Side-chain swaps in a minibinder against an NmrA-like protein

The target is an NmrA-like domain-containing protein from Sphingomonadales.

Target sequence: MKILLTAAAGHQGKLLLPKLSALGHTVRAARATPGKDDELLALGASEVFVGDLTEVDTYTRALEDCDAVYHVGPAGIARETDYGLAMIEAARRNGTRHVVMSSVYHTIIDIVQHRWKRDIEEKLFESGLNCTVLRPCDFMVVEHYIDIPLRTGVLPMFWNIAGERRGSMIAIDDLTDVAAKVLTEGSRHYFANYELAGPDKLNAHEIARILSRVMAKPIAVEEQSPEQFMKRNFGLEEISGVWREYLDVISSISAWYSKHDFVGNPNVLEWLLGRPATNFETFARKQVPSTAS

Starting binder sequence: SELADLLEELKEALDDDDDDDDEIAKILDKLKDAYDEFIKNGDDDMDPATYAAFGFANFLKMASKVDGVDSPLAIFSKKELKEMVKQL

Backbone model:
């Protein structure tokens, strides 16, 4: 099939693109800005598309002659809705056979970024397009769970202030295995909403204990408010303007996660994978060279 | 440090309203690449300029990794980036 992959140089895109190419798909890799053509072609893209996909006419051109789209919108900003609405209209104009949207686990929870994705999901189902919605939980983010603790000895947590709240996570490699399967199998997945979680239900201290074993050094948990996190990690004295807008988004997330567990169920993910899902310790050991023996 | 130098280059490019979105995107990509080199080879001693650049590059990488952002210009306009870097 010919597949449009949006945000192709992002972490999902970089993992999904070679999987789709290896399965014999032709992939148009899209991103907002130039400068990654050689990298995307080397990963298996047949062509690169550059443009502002909040513009319906641009998205319509990006989808020309594509059988399907894997849509990933920019998380954490209100413009995500514009990307989603442009996708839906562009897919209608092109008669796109299959729309696969990357959404979020527990979309019904009253967190501002969940509302943006929920609004897109509603419009997608109202459109009559053949769609599949993937709802992954929190990604195992290397920059947060590996890079910072490895360099500093500290796992900063700005959402688990009570220290005991548990969360589910998903390895991005597992998510992209599911995405590749869904796109390849096509109509078997039409109109499905898949909530995708790995097997872990971990609090910050359990995560740090796993990291301490994997990295062979003590990793401490440091609970930081969203404001403390931004000031300490970005060198800001005051938070205003665009930084305040971002702070408000992560503060909304932090407020909910500090009061409630964010846990999911791995059955759908493991059913789609046909294997056990990747747990956090396995993920961490892949990122950090072994100290075994 | 290369991180601090790249942040200053970004500030200068954003102040120049002769708007080459391609130049801004290249500097942002270089910042993310310099972050990766710094993690691999850097030490714990950071002057304030390097600390600010490291934090900004970490933010860009976290934002570009979470849920489908492959460029900060997909999240933030040039105007928004200009405002953000002025506070660094």
């Amino acid at each position: 099939m010919k597949i449009l992959l949006t945000a192709a140089a992002g972490h999902q895109g970089k993992l999904l693109l070679p999987k789709l190419s290896a399965l014999g798909h032709t992939v148009r890799a899209a991103r907002a800005t130039p400068g990654k053509d050689d990298e995307l072609l080397a990963l298996g893209a047949s062509e690169v598309f550059v443009g502002d996909l909040t513009e319906v006419d641009t998205y319509t051109r990006a989808l020309e002659d594509c059988d399907a789209v894997y849509h990933v919108g920019p998380a954490g900003i209100a413009r995500e809705t514009d990307y989603g609405l442009a996708m839906i209209e562009a897919a209608r104009r092109n008669g796109t056979r299959h729309v696969v949207m990357s959404s979020v686990y527990h979309t019904i929870i009253d967190i501002v970024q969940h509302r943006w994705k929920r609004d897109i999901e509603e419009k997608l189902f109202e459109s009559g397009l053949n769609c599949t919605v993937l709802r992954p939980c929190d990604f195992m983010v290397v920059e947060h769970y590996i890079d910072i603790p490895l360099r500093t000895g500290v796992l900063p947590m700005f959402w688990n202030i009570a220290g005991e709240r548990r969360g589910s996570m998903i390895a991005i490699d597992d998510l992209t295995d599911v995405a590749a399967k869904v796109l390849t199998e096509g109509s078997r997945h039409y109109f499905a909403n898949y909530e995708l979680a790995g097997p872990d239900k971990l609090n910050a201290h359990e995560i740090a204990r796993i990291l301490s074993r994997v990295m062979a050094k003590p990793i401490a948990v440091e609970e930081q408010s969203p404001e403390q996190f931004m000031k300490r990690n970005f060198g800001l004295e005051e938070i205003s303007g665009v930084w305040r807008e971002y702070l408000d988004v992560i503060s909304s997330i932090s407020a909910w996660y500090s009061k409630h567990d964010f846990v999911g169920n791995p059955n759908v993910l493991e059913w789609l994978l046909g294997r056990p899902a990747t747990n956090f310790e396995t993920f961490a050991r892949k990122q950090v060279p072994s100290t075994a023996s | 440090s290369e991180l601090a130098d790249l942040l200053e280059e970004l500030k200068e490019a954003l102040d120049d309203d002769d708007d080459d979105d391609d130049e801004i995107a290249k500097i942002l990509d270089k910042l993310k690449d310099a972050y990766d080199e710094f993690i691999k080879n850097g030490d714990d001693d950071m002057d304030p300029a390097t600390y600010a650049a490291f934090g900004f590059a970490n933010f860009l990488k976290m934002a570009s990794k979470v849920d489908g952002v492959d460029s900060p210009l997909a999240i933030f306009s040039k105007k928004e980036l200009k405002e953000m870097v002025k506070q660094l």

All structures and binding outcomes here are computed predictions, and none has been measured.

1. F38→L + D43→E. Binder F38 rests against target R151, which also hydrogen-bonds to the backbone of binder D43. I'd call the pair neutral for predicted binding, so the starting binder remains the working design. Neither new residue keeps a steady contact. The old ones may be dispensable, or offset by new hydrogen bonds from binder D67.

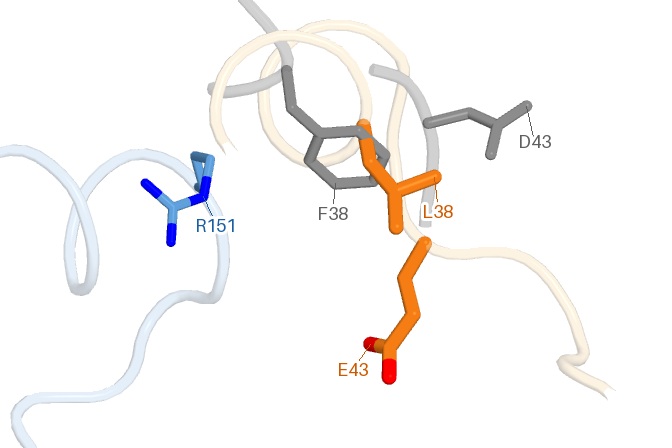
F38→L + D43→E beside target R151, with old side chains gray, new ones orange and the target blue. In every panel, a dashed line is a polar contact in that particular model; some don't hold up in repeat predictions, and the text doesn't count them.

2. D70→M + S71→A. In a binder loop, D70 forms a salt bridge with target R31 and hydrogen-bonds to the target backbone at A8 and A9, while S71 hydrogen-bonds to target T33. The binder bearing these swaps is predicted to underperform the working design and is dropped. It cannot be placed reliably, plausibly because neither new side chain can reproduce those polar bonds.

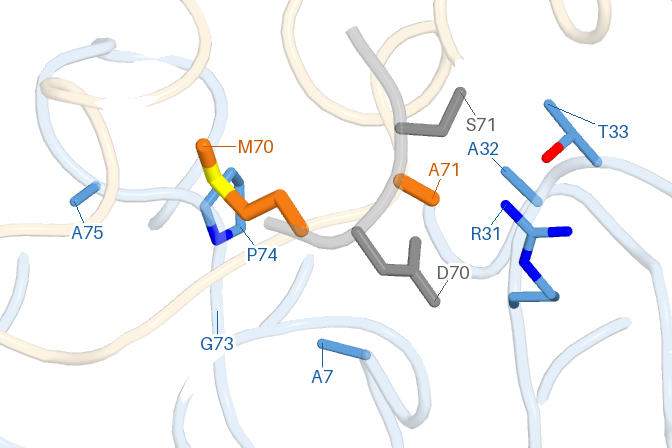
D70→M + S71→A with target A7, R31 and T33.

3. K65→S + F76→Y. Binder K65, in helix 3, lies against target H11, V141 and I172, and binder F76 meets target V242. With these swaps, modelled binding rises, and the variant becomes the working design. Serine keeps only H11, tyrosine keeps V242, and binder M62 now reaches target F234. Removing a charge from partly nonpolar surroundings may help, though either swap could be responsible.

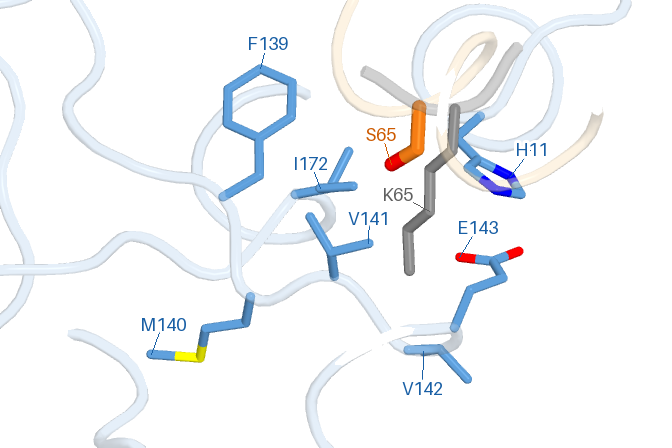
K65→S with target H11, V141, E143 and I172.

4. D33→S + K61→Y + Y76→L. Binder D33 pairs with the charge of target K36, while binder K61 and Y76 touch target E143 and V242, respectively. The change seems to hurt predicted binding and is not kept. The new tyrosine still meets E143, but serine loses the salt bridge and leucine only grazes V242. Binder A25 and D29 also lose contacts, suggesting a loosened helix 2.

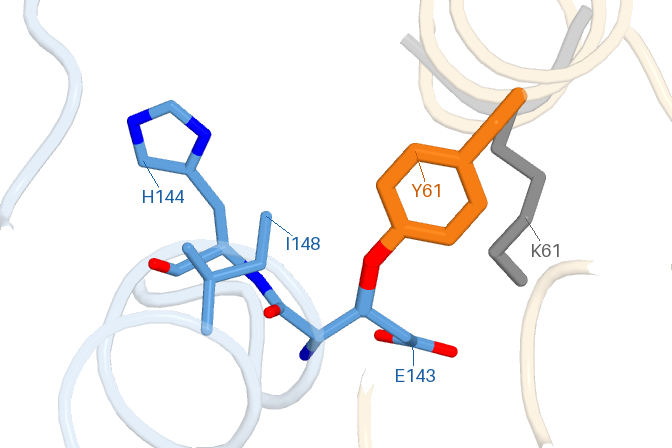
K61→Y with target E143, H144 and I148, the old binder overlaid on the new pose.

5. K61→S + D70→K + S71→H. These binder residues contact target E143, R31 and T33, in that order. I'd call the trio a heavy loser for predicted binding, and the working design stands. No dependable pose emerges. One likely problem is that lysine brings a positive charge to the spot where aspartate complemented the target's arginine.

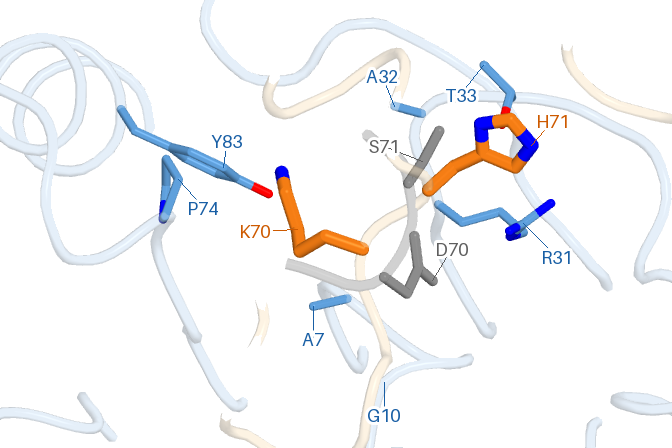
D70→K + S71→H, overlaid on the earlier pose, with target A7, R31 and T33.

6. Y51→E + D70→Q + Q87→K. Binder Y51 hydrogen-bonds to the backbone of target R232, binder D70 holds target A7–A9 and R31, and binder Q87 bonds to target S240. This variant is expected to underperform the working design and is set aside. Glutamate finds no steady partner, and lysine only brushes target E238 and S240. Glutamine still touches A7 and R31, but without the salt bridge or hydrogen bonds. Losing polar links at all three sites probably explains the decline.

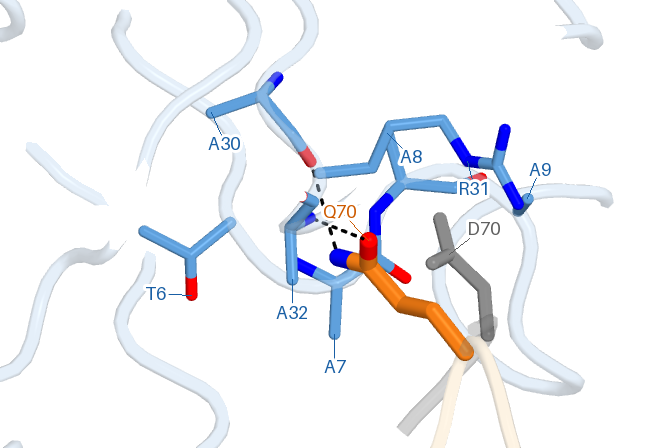
D70→Q with target A7, A8, A9 and R31.

7. D29→Q + I75→K. Binder D29, in helix 2, makes a salt bridge with target R31, and the binder's loop residue I75 leans on target I77. Binding drops in the model, so neither swap is kept. Glutamine hydrogen-bonds to target K36, and lysine adds contacts with target P74, A75 and R79. However, binder positions 29 and 33 both lose salt bridges, and binder D70 loses a hydrogen bond, which may outweigh the gains.

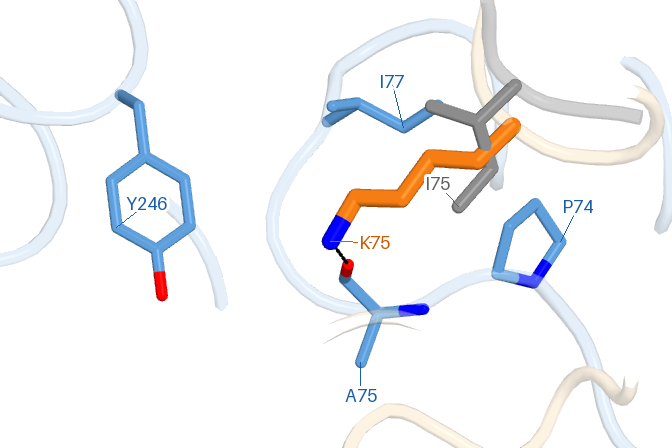
I75→K with target P74, A75 and I77.

8. S64→D + I75→V. Binder S64, in helix 3, has no steady partner, and binder I75 touches target I77. The change seems to help predicted binding greatly, giving a new working design. Aspartate settles against target G10 and hydrogen-bonds to the backbone of target H11, while valine touches target P74 as well as I77. Binder S65 also gains hydrogen bonds to target H11 and E143. A carboxylate suits an exposed backbone NH and may anchor the helix, although valine's share cannot be separated out.

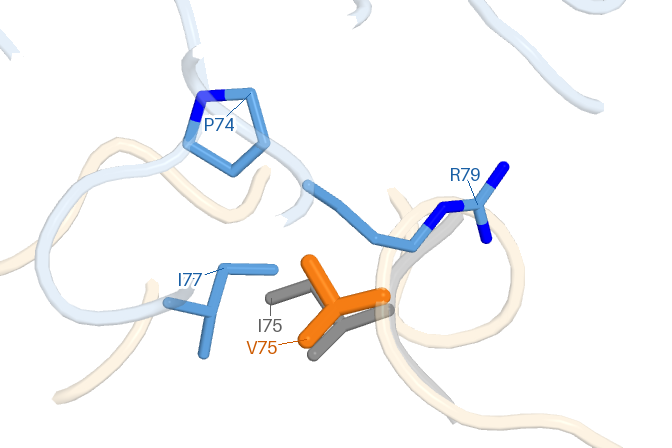
I75→V with target P74, I77 and R79.

9. F54→D + Q87→Y. Binder F54 lies against target R151, and binder Q87, in helix 4, hydrogen-bonds to both the backbone and side chain of target S240. I'd call this a loser for predicted binding, and it is discarded. Aspartate gains a salt bridge with R151, while tyrosine trades the S240 bonds for a backbone bond to target E237. The new charge pair may not repay the loss of the phenyl ring and glutamine's bonds.

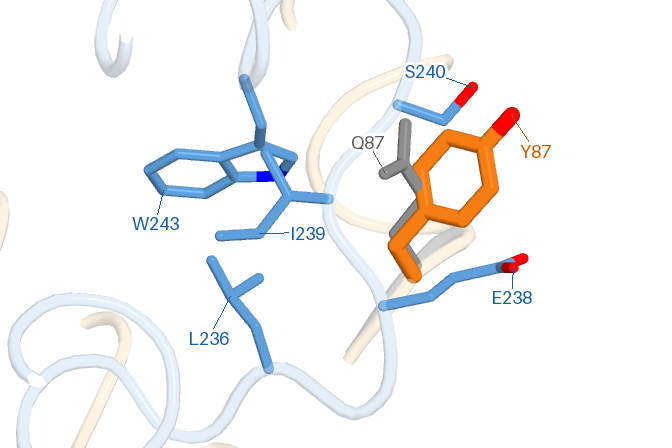
Q87→Y with target E238, S240 and W243.

10. M62→L + D70→I. Binder M62 nestles against target E143, F229 and F234, and binder D70 grips target A7–G10 and R31. The binder bearing these swaps falls far below the working design in predicted binding and is dropped. Its placement is uncertain. Isoleucine can supply neither aspartate's charge nor its side-chain hydrogen bonds, a likely cause, though branched leucine may also fit poorly.

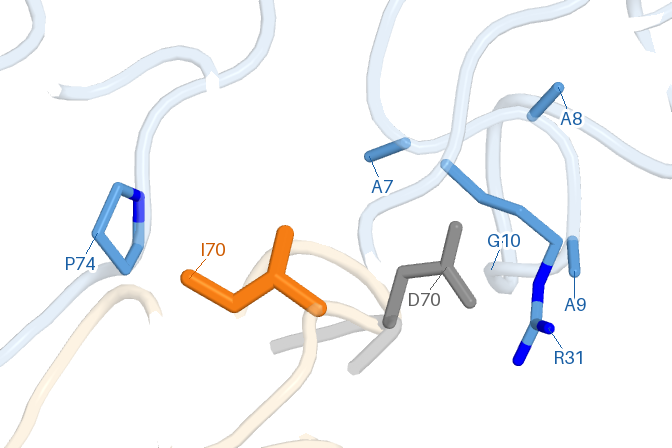
D70→I with target A7–G10 and R31.

11. F56→G + S71→M. Binder F56 sits against target W243, and binder S71 hydrogen-bonds to target T33. Modelled binding drops sharply, so the working design stays. The binder shifts, with glycine only skimming target N233 and F234, methionine lacking a steady partner, and helix 2 shedding contacts. Glycine removes an aromatic contact and may destabilize helix 3, while methionine lacks serine's hydroxyl.

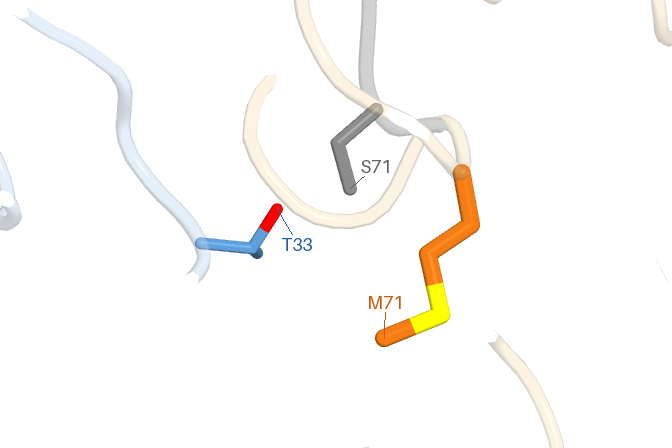
S71→M with target T33, the old binder overlaid on the new pose.

12. D67→E + V85→T. Binder D67 touches target A75 and bonds to it backbone to backbone, whereas binder V85 has no steady target contact. The change seems to do little to predicted binding and is not adopted. Glutamate keeps the same contacts, and threonine remains unengaged. This tolerance makes sense, since a backbone bond need not depend on side-chain length.

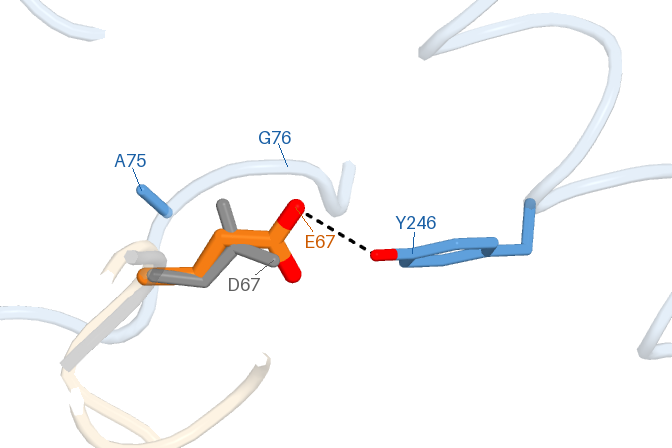
D67→E with target A75, G76 and Y246.

13. F59→E + D64→F. Binder F59 sits among target F234, W243 and Y246, and binder D64 bonds to the backbone of target H11. I'd call the pair a severe loser for predicted binding, and it is rejected. The model finds no trustworthy pose. Both swaps look mismatched, sending a charge toward an aromatic cluster and a nonpolar ring toward a backbone hydrogen-bond donor.

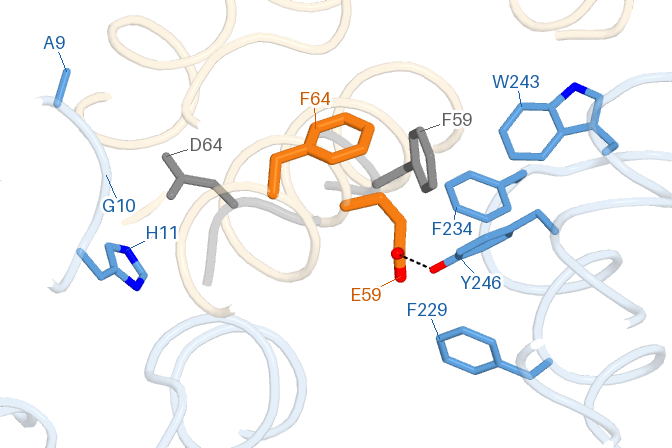
F59→E + D64→F with target G10, H11, F234, W243 and Y246.

14. F54→Q + D70→I. Binder F54 contacts target R151, and binder D70 ties into target A7–G10 and R31. This variant is predicted to underperform the working design by a wide margin and is not kept. In a shifted pose, glutamine scarcely reaches target R232 and isoleucine lies against target P74. Both variants carrying D70→I fare very badly, which points toward that swap without isolating it.

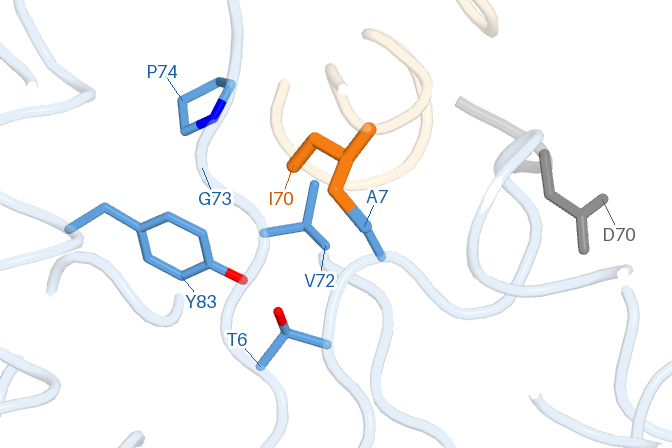
D70→I with target A7, P74 and Y83, the old binder overlaid on the new pose.

15. N58→F + S71→D + E80→Q. Binder N58 hydrogen-bonds to the backbone of target N233, binder S71 bonds to target T33, and binder E80 touches target V242. Computed binding rises, making this the working design. Phenylalanine fits among target E143, I148, F229, N233 and F234. Aspartate bonds to both the side chain and backbone of T33 and touches target R31, while glutamine keeps V242. Filling a largely hydrophobic patch and reinforcing the polar loop could both contribute.

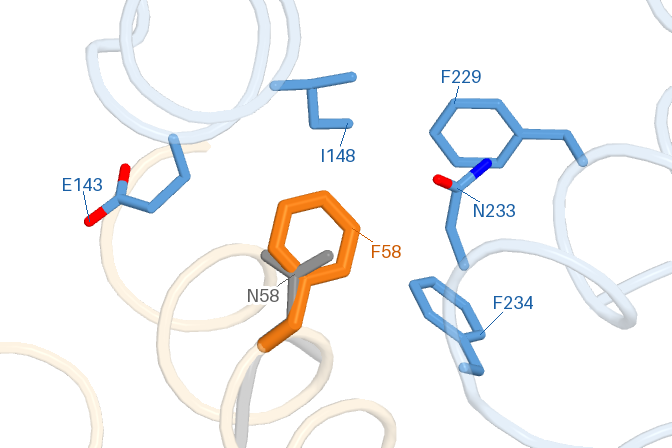
N58→F with target E143, I148, F229, N233 and F234.

16. D44→I + E83→D. Binder D44 forms a salt bridge with target R151, and binder E83 lightly brushes target S240–V242. The binder bearing these swaps is predicted to perform like the working design, which is retained. Isoleucine loses the bridge, aspartate hydrogen-bonds to the V242 backbone, and binder D71 gains a salt bridge with target R31. The gains and loss may roughly cancel.

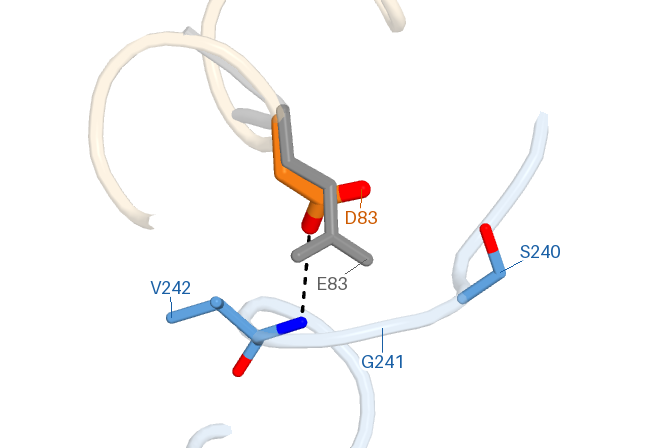
E83→D with target S240, G241 and V242.

The best design overall carries N58→F + S64→D + K65→S + S71→D + I75→V + F76→Y + E80→Q. It is predicted to bind far better than the starting binder, with a confidently modelled interface.

Final binder sequence: SELADLLEELKEALDDDDDDDDEIAKILDKLKDAYDEFIKNGDDDMDPATYAAFGFAFFLKMADSVDGVDDPLAVYSKKQLKEMVKQL

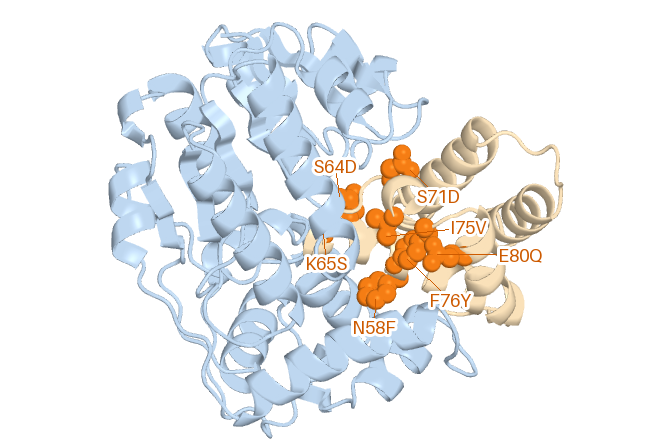
The final complex, with the target pale blue, the binder pale orange and side chains that differ from the start as orange spheres.

The predictions favor aspartates facing the target's A7–H11 and R31–T33 stretches. Binder D70 has the most support, since every variant replacing it loses ground, and binder D64 and D71 extend the hydrogen bonding. They also favor aromatic rings at binder positions 56, 58 and 59, against the target surface formed by F229, F234, W243 and Y246. Around these, the preferred binder has a small polar S65 near target E143, a compact nonpolar V75 on target P74 and I77, an aromatic Y76 on target V242, an acidic D29 paired with target R31, and Q87 hydrogen-bonded to target S240.

Because swaps always come in groups, these preferences are inferences. With that caution, the predictions argue against removing the carboxylate at binder position 70, placing a charge at 59 or glycine at 56, or putting nonpolar or bulky residues at 64 and 71. They also discourage adding contacts at the cost of established salt bridges and hydrogen bonds.